Client: My target is a PAS fold-3 domain-containing protein, possibly just one domain of it, and my binder is an antibody Fv.

Target: MNRVLNIRKVGFYCWDITNDRFYLDEICAEFFGISLKQAMQGISIFQMLEKVDIDHRNRVIETALLTLKAASFYDQEYAVRRSDGSILWVRTLGRYLVDEENIPFKRLGTMEEISPPDLRH

Starting design: VH: EVQLVQSGAEVKKPGSSVKVSCKASGYGFGILAFSWVRQAPGQGLEWMGVIFVVFDFTNYAQKFQGRVTITADESTSTAYMELSSLRSEDTAVYYCARGKGLSVNRLAYWGQGTLVTVSS VL: NFMLTQPHSVSESPGKTVTISCTRSSGSIGDGYVQWYQQRPGSAPTTVIYENTRRPSGVPDRFSGSIDSSSNSASLTISGLKTEDEADYYCQSYDYSTKKIVFGGGTKLTVL

Computed backbone of the complex, before any changes:
């Protein structure tokens, strides 16, 4: 009897903060419409933010700053605008790793495709 | 292209202080790290220190510890470097430089430089 | 703390290849990324190599970077040398333990 695992479409990412490189697996890369080659080489937070819907960008930046300052858990839902014009909603979760001086140097986490918030009544 | 625009050249007397500004274009100033690097006439590049804006965390080269203060003003998207107790050997071009985001391992963007001349 | 040592000057003829070395005094060259900057007189430095081997957009592919663990050094190689390559070149690394940037002393490249 074949056991079918229902695998949620969840990707993994690493933000190397010191070098400003987001490394994305193929699932996260697909969410952002980024080539696997570029995702493996890593892209900057500004390149990531350019993919975030303009109406969500300020909130995503502000939350990134607040969580960096506190080294607190990152949890944000936002829309991604891909180059073909398609829109995808994602939830990004992450935890910071800090050095001996409590300065964050990495964020490790997941991205999951979600339904738009207004459709979750 | 990203621009870092520095304040103009200054002539200072020994014992005084100088404060050089570096205005960054664009948004996201809070997630940037800025280094200051100087170059005396005919000499190499000399790193002075860095500020991580979001953390308000500074780290200075030992040579400048106690004389240099690096600050940032998020409301104006401007980084500053102040050097006190100036001497003639502080005559140099002072550069602000930054990486992409919080990156400190490379200086991808450089200001145009600010000549500070220390003479009586 | 470590130092990065570069030759004071190098020279070579147009069309030839030059290599500029950058030797790390303590710890491993591989412990931090190495950048290379080009500086022409009167101008701010510009990046020609970052993260050991990568070229920024707009930098010709005749510029290449490498790391050699056996000599504990990085190298900038410029092939097909042109007169416009005449400049000062600086290597740079980062000390993650002290959070300090380290520059090499600089190399004057003369194209004869």
């Amino acid at each position: 009897m074949n056991r079918v695992l229902n695998i949620r479409k969840v990707g993994f990412y690493c933000w190397d903060i010191t070098n400003d490189r987001f490394y994305l697996d193929e699932i996260c890369a697909e969410f952002f419409g980024i080539s696997l080659k570029q995702a493996m080489q890593g892209i900057s937070i500004f390149q990531m933010l350019e993919k975030v819907d303009i109406d969500h960008r300020n909130r995503v930046i502000e939350t990134a700053l607040l969580t960096l300052k506190a080294a607190s858990f990152y949890d944000q839902e936002y829309a991604v605008r891909r180059s073909d014009g398609s829109i995808l909603w994602v939830r990004t979760l992450g935890r910071y790793l800090v050095d001996e001086e409590n300065i964050p140097f990495k964020r490790l986490g997941t991205m999951e495709e979600i339904s738009p918030p207004d459709l979750r009544h | 292209e990203v621009q870092l625009v520095q304040s103009g050249a200054e002539v200072k007397k020994p014992g005084s202080s100088v404060k050089v500004s570096c205005k960054a274009s664009g948004y996201g100033f809070g997630i940037l790290a800025f280094s200051w690097v100087r170059q005396a006439p005919g000499q190499g590049l000399e790193w002075m220190g860095v500020i991580f804006v979001v953390f308000d965390f500074t780290n200075y080269a030992q040579k400048f510890q106690g004389r240099v203060t690096i600050t940032a003003d998020e409301s104006t998207s401007t980084a500053y470097m102040e050097l006190s107790s100036l001497r003639s050997e502080d005559t140099a071009v002072y550069y602000c430089a930054r990486g992409k985001g919080l990156s400190v391992n490379r200086l991808a963007y450089w200001g145009q430089g600010t000549l500070v001349t220390v003479s009586s | 703390n470590f130092m990065l040592t570069q030759p004071h000057s190098v020279s070579e003829s147009p069309g030839k290849t030059v290599t500029i070395s950058c030797t790390r005094s303590s710890g491993s060259i591989g412990d931090g990324y190495v950048q290379w900057y080009q500086q022409r007189p009167g101008s701010a430095p510009t990046t020609v190599i970052y993260e050991n081997t990568r070229r920024p957009s707009g930098v010709p592919d005749r510029f290449s970077g490498s790391i050699d663990s056996s000599s504990n050094s990085a190298s900038l190689t410029i092939s097909g040398l042109k007169t416009e390559d005449e400049a000062d070149y600086y290597c740079q690394s980062y000390d993650y333990s002290t959070k300090k940037i380290v520059f090499g002393g600089g190399t004057k490249l003369t194209v004869l």

What is the site like?

Consultant: It has a hydrophobic, largely helical face around F46, L65 and L68, a polar stretch from T18 to R21, and a loop carrying D99, E101 and I103. Structures and outcomes alike are computed, so each verdict rests on prediction rather than an assay. Binder residues carry HC or LC for heavy or light chain, unprefixed residues are the target's, and numbering is sequential along each chain.

Client: With HC S103D, is binding tightened or loosened?

Consultant: Tightened, by the look of the prediction. In CDR-H3, the serine rests against target N19, and aspartate reaches D20 as well. The added contact may help, but it brings like charges together, so the gain is not fully explained. This variant becomes the baseline, the best design so far, on which the next is built.

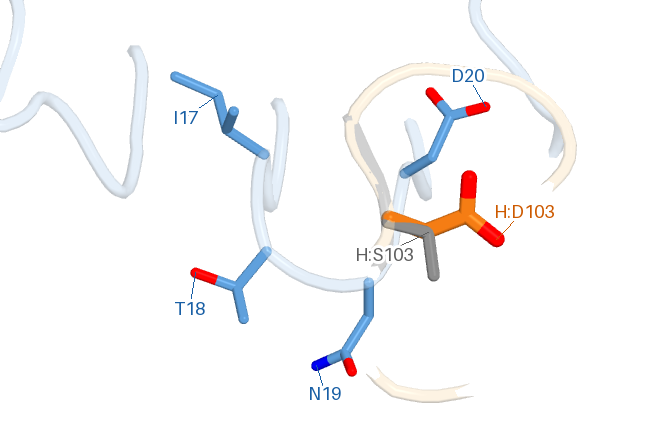
HC S103D beside target T18, N19 and D20, with the old side chain gray, the new one orange and the target's residues blue. Dashes in these pictures mark polar contacts in a single prediction; the text goes by what most predictions agree on, which may be fewer bonds.

Client: Should I expect HC N105T to leave binding intact, or change it?

Consultant: Expect a large change for the worse. The CDR-H3 asparagine lies against target N19 and hydrogen-bonds to it. With threonine, the antibody cannot be placed reliably, so losing that bond is only a possible cause. The baseline stays.

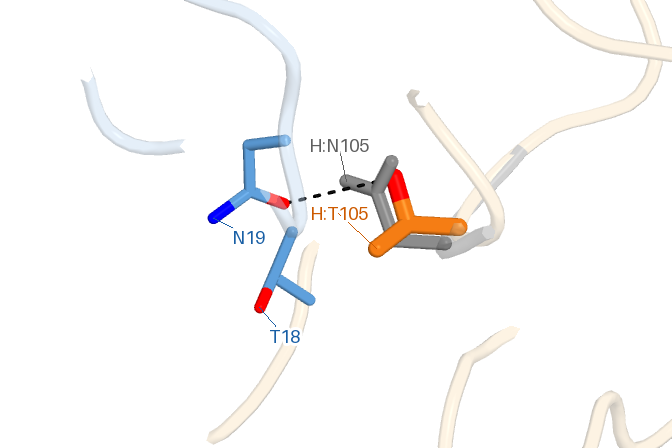
HC N105T beside target T18 and N19.

Client: Does combining HC I31F, HC L102M and HC D103S favour or disfavour binding?

Consultant: It favours predicted binding. In CDR-H1, isoleucine touches target I45, F46 and L65, while phenylalanine also reaches W15, I61, A64 and L68, plausibly filling the hydrophobic face better. Methionine keeps leucine's contacts with I17 and L68. The restored serine touches only N19, and HC G101 loses a backbone hydrogen bond to D20. No mutation earns the credit alone, and all three carry forward.

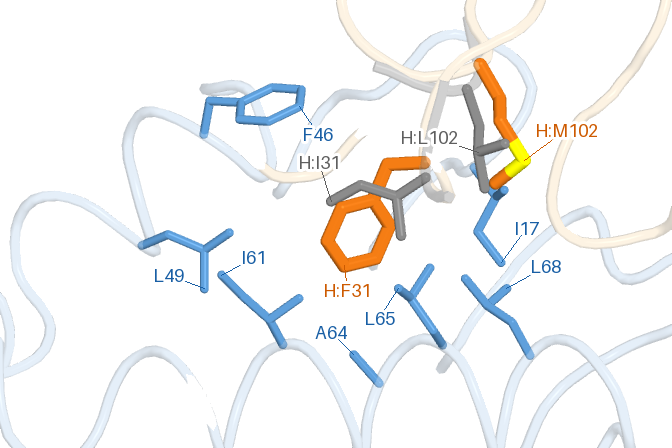
HC I31F and HC L102M among target I17, F46, I61, A64, L65 and L68.

Client: What's the effect of HC F31W, HC F57Y and HC M102S?

Consultant: Negative, and strongly so in the prediction. Tryptophan loses target I61, and nearby HC Y27 leaves L49 and R57. Serine trades methionine's packing against I17 and L68 for hydrogen bonds to D20 and the I17 backbone, while tyrosine adds one to E101. The new polar contacts seem not to repay the lost packing, and the baseline stands.

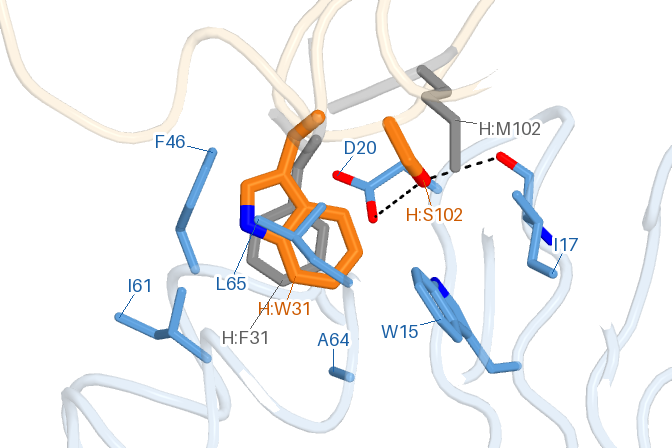
HC F31W and HC M102S with target W15, I17, D20, F46 and I61.

Client: How does the variant with HC S103Y, LC E51Q and LC K99A bind compared with the baseline?

Consultant: It is predicted to bind far more weakly. In the baseline, LC E51 forms a salt bridge with target R21, and LC K99 pairs with D99 and E101. The variant removes both binder charges and puts a bulky ring where serine meets N19. Any of these could hurt, but there is no trustworthy pose to consult. None is kept.

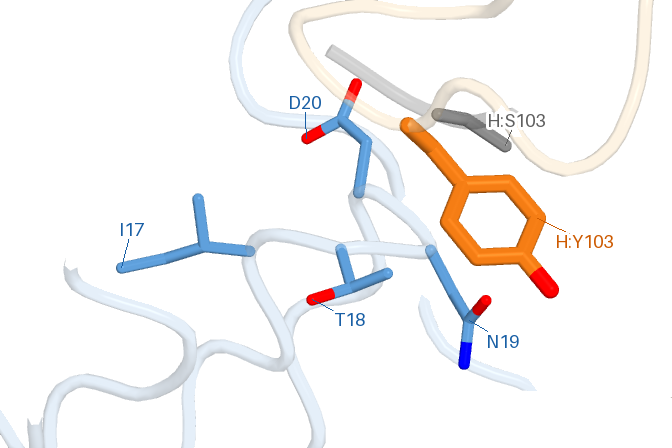
HC S103Y, laid onto the earlier design's pose, near target T18, N19 and D20.

Client: For HC F31I with HC S103Q, which way does binding move?

Consultant: Steeply downward, as modelled. Isoleucine gives up the ring that spans the hydrophobic face, and glutamine lengthens the side chain beside target N19. The new arrangement is too uncertain to divide the blame, so the baseline holds.

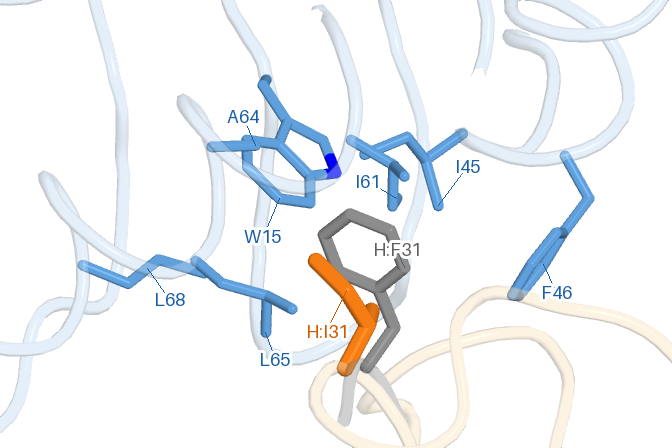
HC F31I with target W15, I45, F46, I61, L65 and L68.

Client: Does HC V54R tighten or loosen binding?

Consultant: It loosens it greatly, going by the prediction. Valine in CDR-H2 sits against target L65 and K69, and so does arginine, so the contacts alone don't explain the drop. A long, positive side chain may be unwelcome beside a leucine and a lysine. Valine stays.

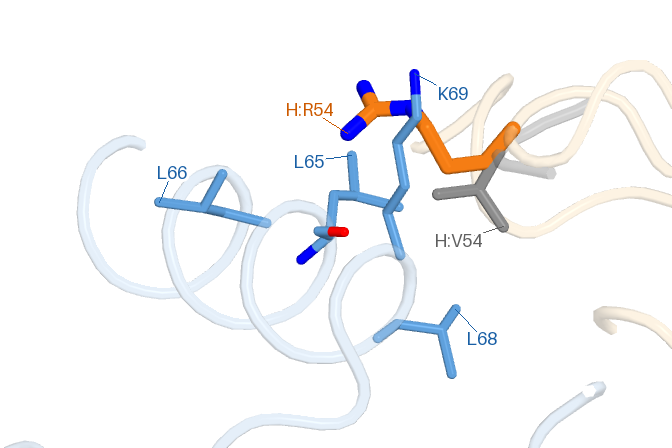
HC V54R near target L65, L68 and K69.

Client: Would HC F31W on its own leave binding intact?

Consultant: No, expect it to become much worse. Phenylalanine nestles among target W15, F46, I61 and their neighbours, whereas tryptophan yields no dependable pose. I infer that the space suits a single ring better than a larger, fused one. Phenylalanine remains.

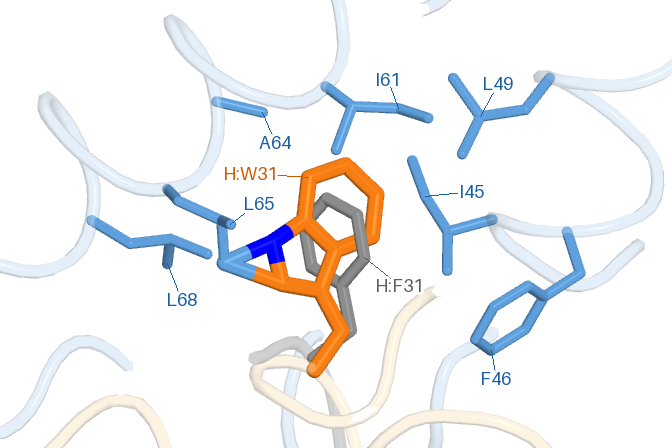
HC F31W among target I45, F46, L49, I61, L65 and L68.

Client: Does HC G101R favour or disfavour binding?

Consultant: It heavily disfavours predicted binding. This CDR-H3 glycine only grazes target D20 and F46, and the arginine variant has no well-defined placement. Arginine's bulk or charge may fit poorly, or the loop may rely on glycine's flexibility. The baseline is unchanged.

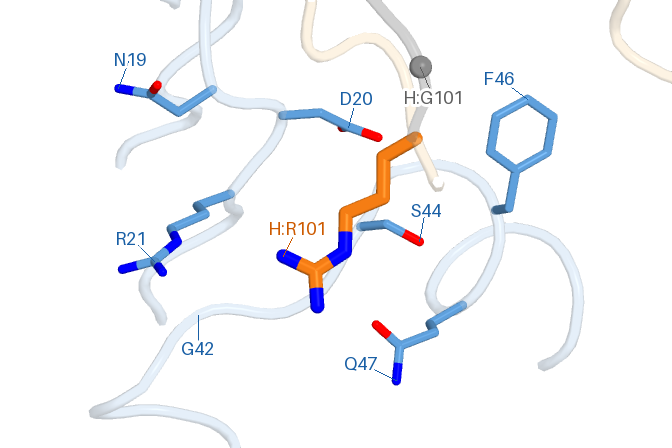
HC G101R near target D20, R21, S44 and F46.

Client: What's the effect of HC K100E?

Consultant: Positive, by a large predicted margin. Lysine in CDR-H3 hardly reaches target D20, and glutamate only brushes D20 and S44. Elsewhere, HC G101 regains its backbone hydrogen bond to D20, and HC F31 picks up L49. The benefit may therefore be indirect, with the charge reversal helping the loop settle. This is the new baseline.

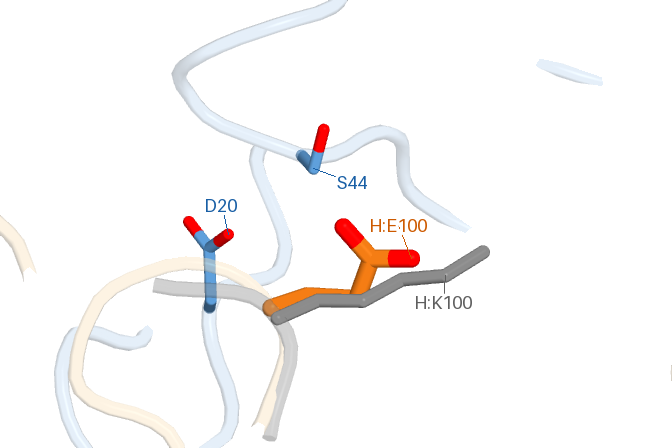
HC K100E near target D20 and S44.

Client: How does HC G28T with HC F31M compare with that baseline?

Consultant: It binds far more weakly in the prediction. Threonine packs against target F46, which glycine merely skims, but methionine loses the ring's contacts with W15, L49, A64 and L68. HC Y27 also comes away from F46, L49 and R57. Gains at HC F57 and HC M102 apparently cannot offset the thinner CDR-H1 packing, and neither mutation is kept.

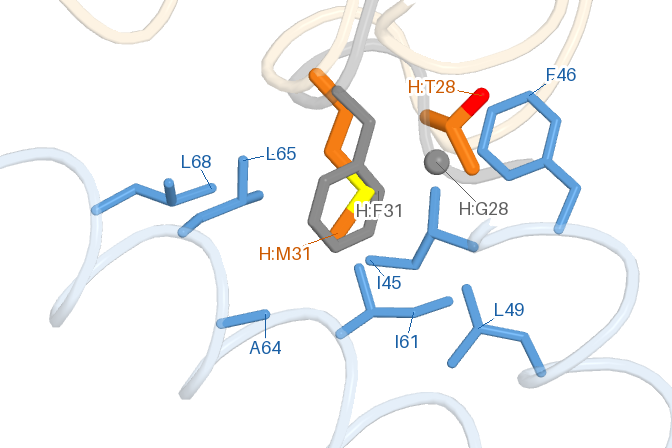
HC F31M and HC G28T with target F46, L49, I61, A64 and L68.

Client: In which direction do LC Y33T and LC R54S move binding, if any?

Consultant: Downward: predicted binding deteriorates. The CDR-L1 tyrosine leans on target N19, while the CDR-L2 arginine sits near the like-charged R21. Neither replacement keeps a steady contact. Losing the tyrosine's packing may outweigh any relief from repulsion, though the two effects are not separated. The baseline stays.

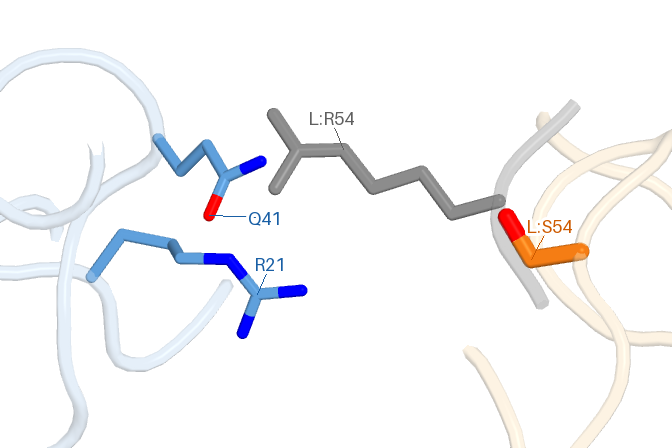
LC R54S near target R21 and Q41.

Client: With HC F57Y and HC N105T, is binding tightened or loosened?

Consultant: Tightened, as modelled. In CDR-H2, phenylalanine scarcely meets target E101, whereas tyrosine hydrogen-bonds to it and packs against both E101 and I103. Threonine preserves the hydrogen bond to N19 and adds packing with T18 and N19. HC M102 gains W15 and a backbone hydrogen bond to D20, as HC F31 and HC G101 respectively lose them. Both mutations carry forward. Each appears earlier in a much poorer variant, threonine by itself, so the surrounding sequence seems to matter.

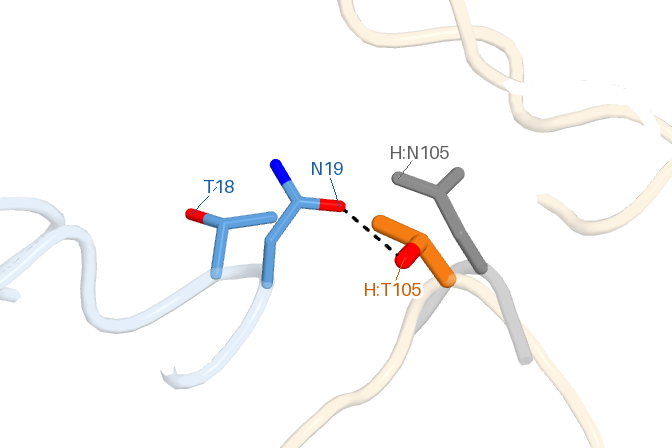
HC N105T with target T18 and N19.

Client: Should I expect HC M102K, LC R54H and LC Y94H to change binding?

Consultant: Yes, expect it to be far worse. Lysine retains target I17 and D20 but loses methionine's contacts with W15 and L68, suggesting that a charged tip suits this hydrophobic spot poorly. LC H54 loses a faint contact with Q41, and LC H94 grazes T18 just as tyrosine does. Lysine is the likeliest cause, though it isn't isolated, and all three are dropped.

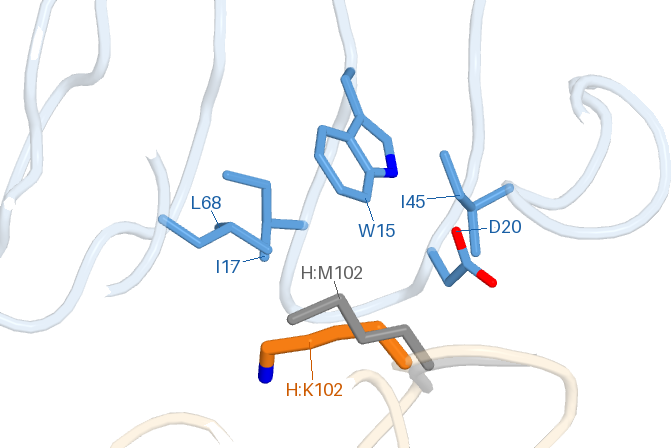
HC M102K among target W15, I17, D20 and L68.

Client: Do HC F52R, HC R106Q and LC G32A together favour or disfavour binding?

Consultant: They favour it, according to the prediction. Glutamine removes a positive CDR-H3 charge near target R21, plausibly easing repulsion. HC R52 lightly brushes I17 and I103, where phenylalanine has no lasting contact, and LC position 32 makes none with either residue. Their shares are unknown, and all three join the baseline.

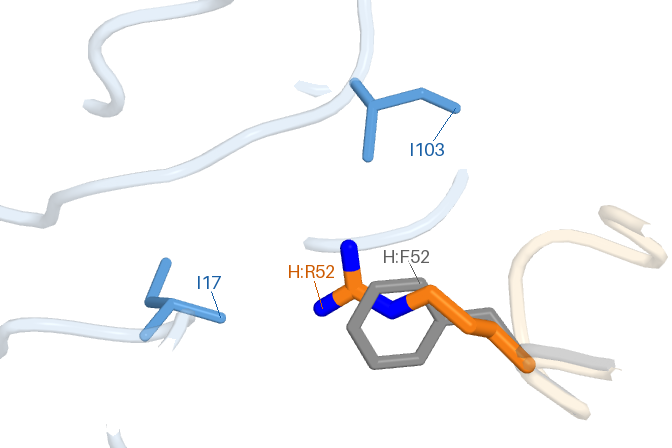
HC F52R near target I17 and I103.

Client: What does LC R54K do to binding?

Consultant: Neutral, as computed. Arginine rests against target Q41, while lysine lies near the like-charged R21. That shift seems to matter little, and the baseline keeps arginine.

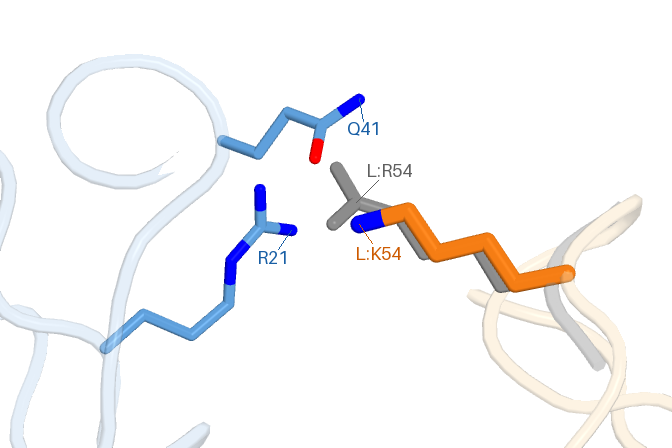
LC R54K near target R21 and Q41.

Client: How does the variant with HC G101W, HC T105H and LC R54H compare with the baseline?

Consultant: It is expected to bind more weakly. Tryptophan gains packing with target I45, F46 and L49, but HC F31 and HC L32 both lose F46, so it may be displacing its own neighbours. HC H105 keeps N19 but loses T18, and LC H54 loses Q41. None is carried forward.

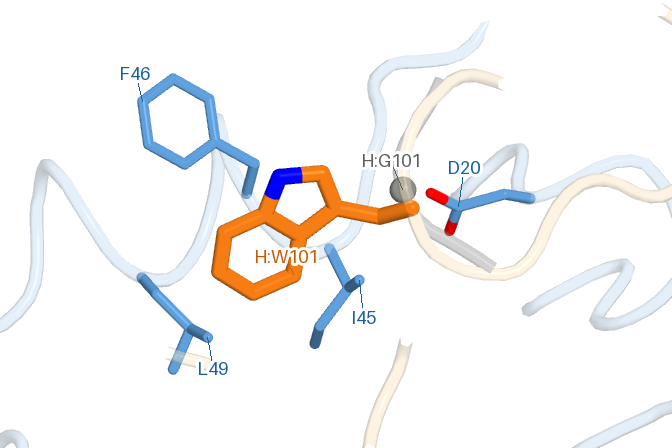
HC G101W with target D20, I45, F46 and L49.

Client: Which design ranks best overall?

Consultant: The one carrying HC I31F, HC F52R, HC F57Y, HC K100E, HC L102M, HC N105T, HC R106Q and LC G32A. Its predicted binding is far better than the starting design's, and its interface is modelled with confidence.

Final design: VH: EVQLVQSGAEVKKPGSSVKVSCKASGYGFGFLAFSWVRQAPGQGLEWMGVIRVVFDYTNYAQKFQGRVTITADESTSTAYMELSSLRSEDTAVYYCARGEGMSVTQLAYWGQGTLVTVSS VL: NFMLTQPHSVSESPGKTVTISCTRSSGSIGDAYVQWYQQRPGSAPTTVIYENTRRPSGVPDRFSGSIDSSSNSASLTISGLKTEDEADYYCQSYDYSTKKIVFGGGTKLTVL

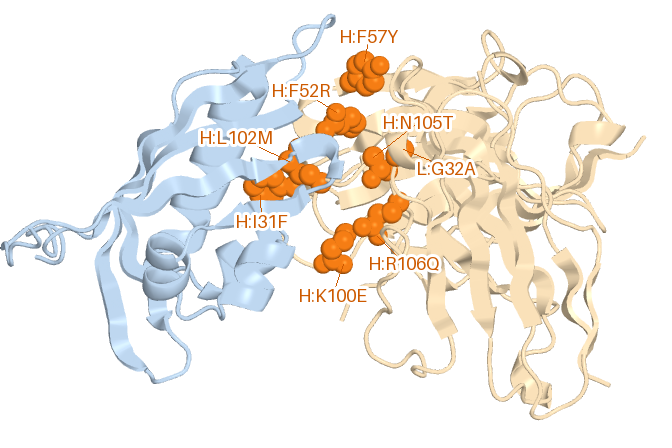
The whole final complex, with the target pale blue, the binder pale orange and side chains that differ from the start as orange spheres.

Client: So what does this target want from a binder?

Consultant: The predictions favour well-fitted nonpolar side chains on the hydrophobic face. Phenylalanine at HC 31 is central, supported by HC Y27, HC L32, HC V54 and HC F55, with methionine at HC 102 reaching target W15, I17 and L68.

Around that core, they favour hydrogen bonds and complementary charges. The HC V104 backbone bonds to T18, HC T105 and LC Y96 bond to N19, and LC Y33 packs alongside. HC Y57 bonds to E101, LC K99 pairs with D99 and E101, and LC E51 pairs with R21. Glutamate is much preferred to lysine at HC 100, and a neutral residue may help at HC 106.

They argue against tryptophan at HC 31 and arginine at HC 54 or HC 101. On the less certain evidence of combined mutations, they also discourage non-aromatic residues at HC 31, polar or charged ones at HC 102, bulk at HC 101 or HC 103, and removing the light chain's salt bridges.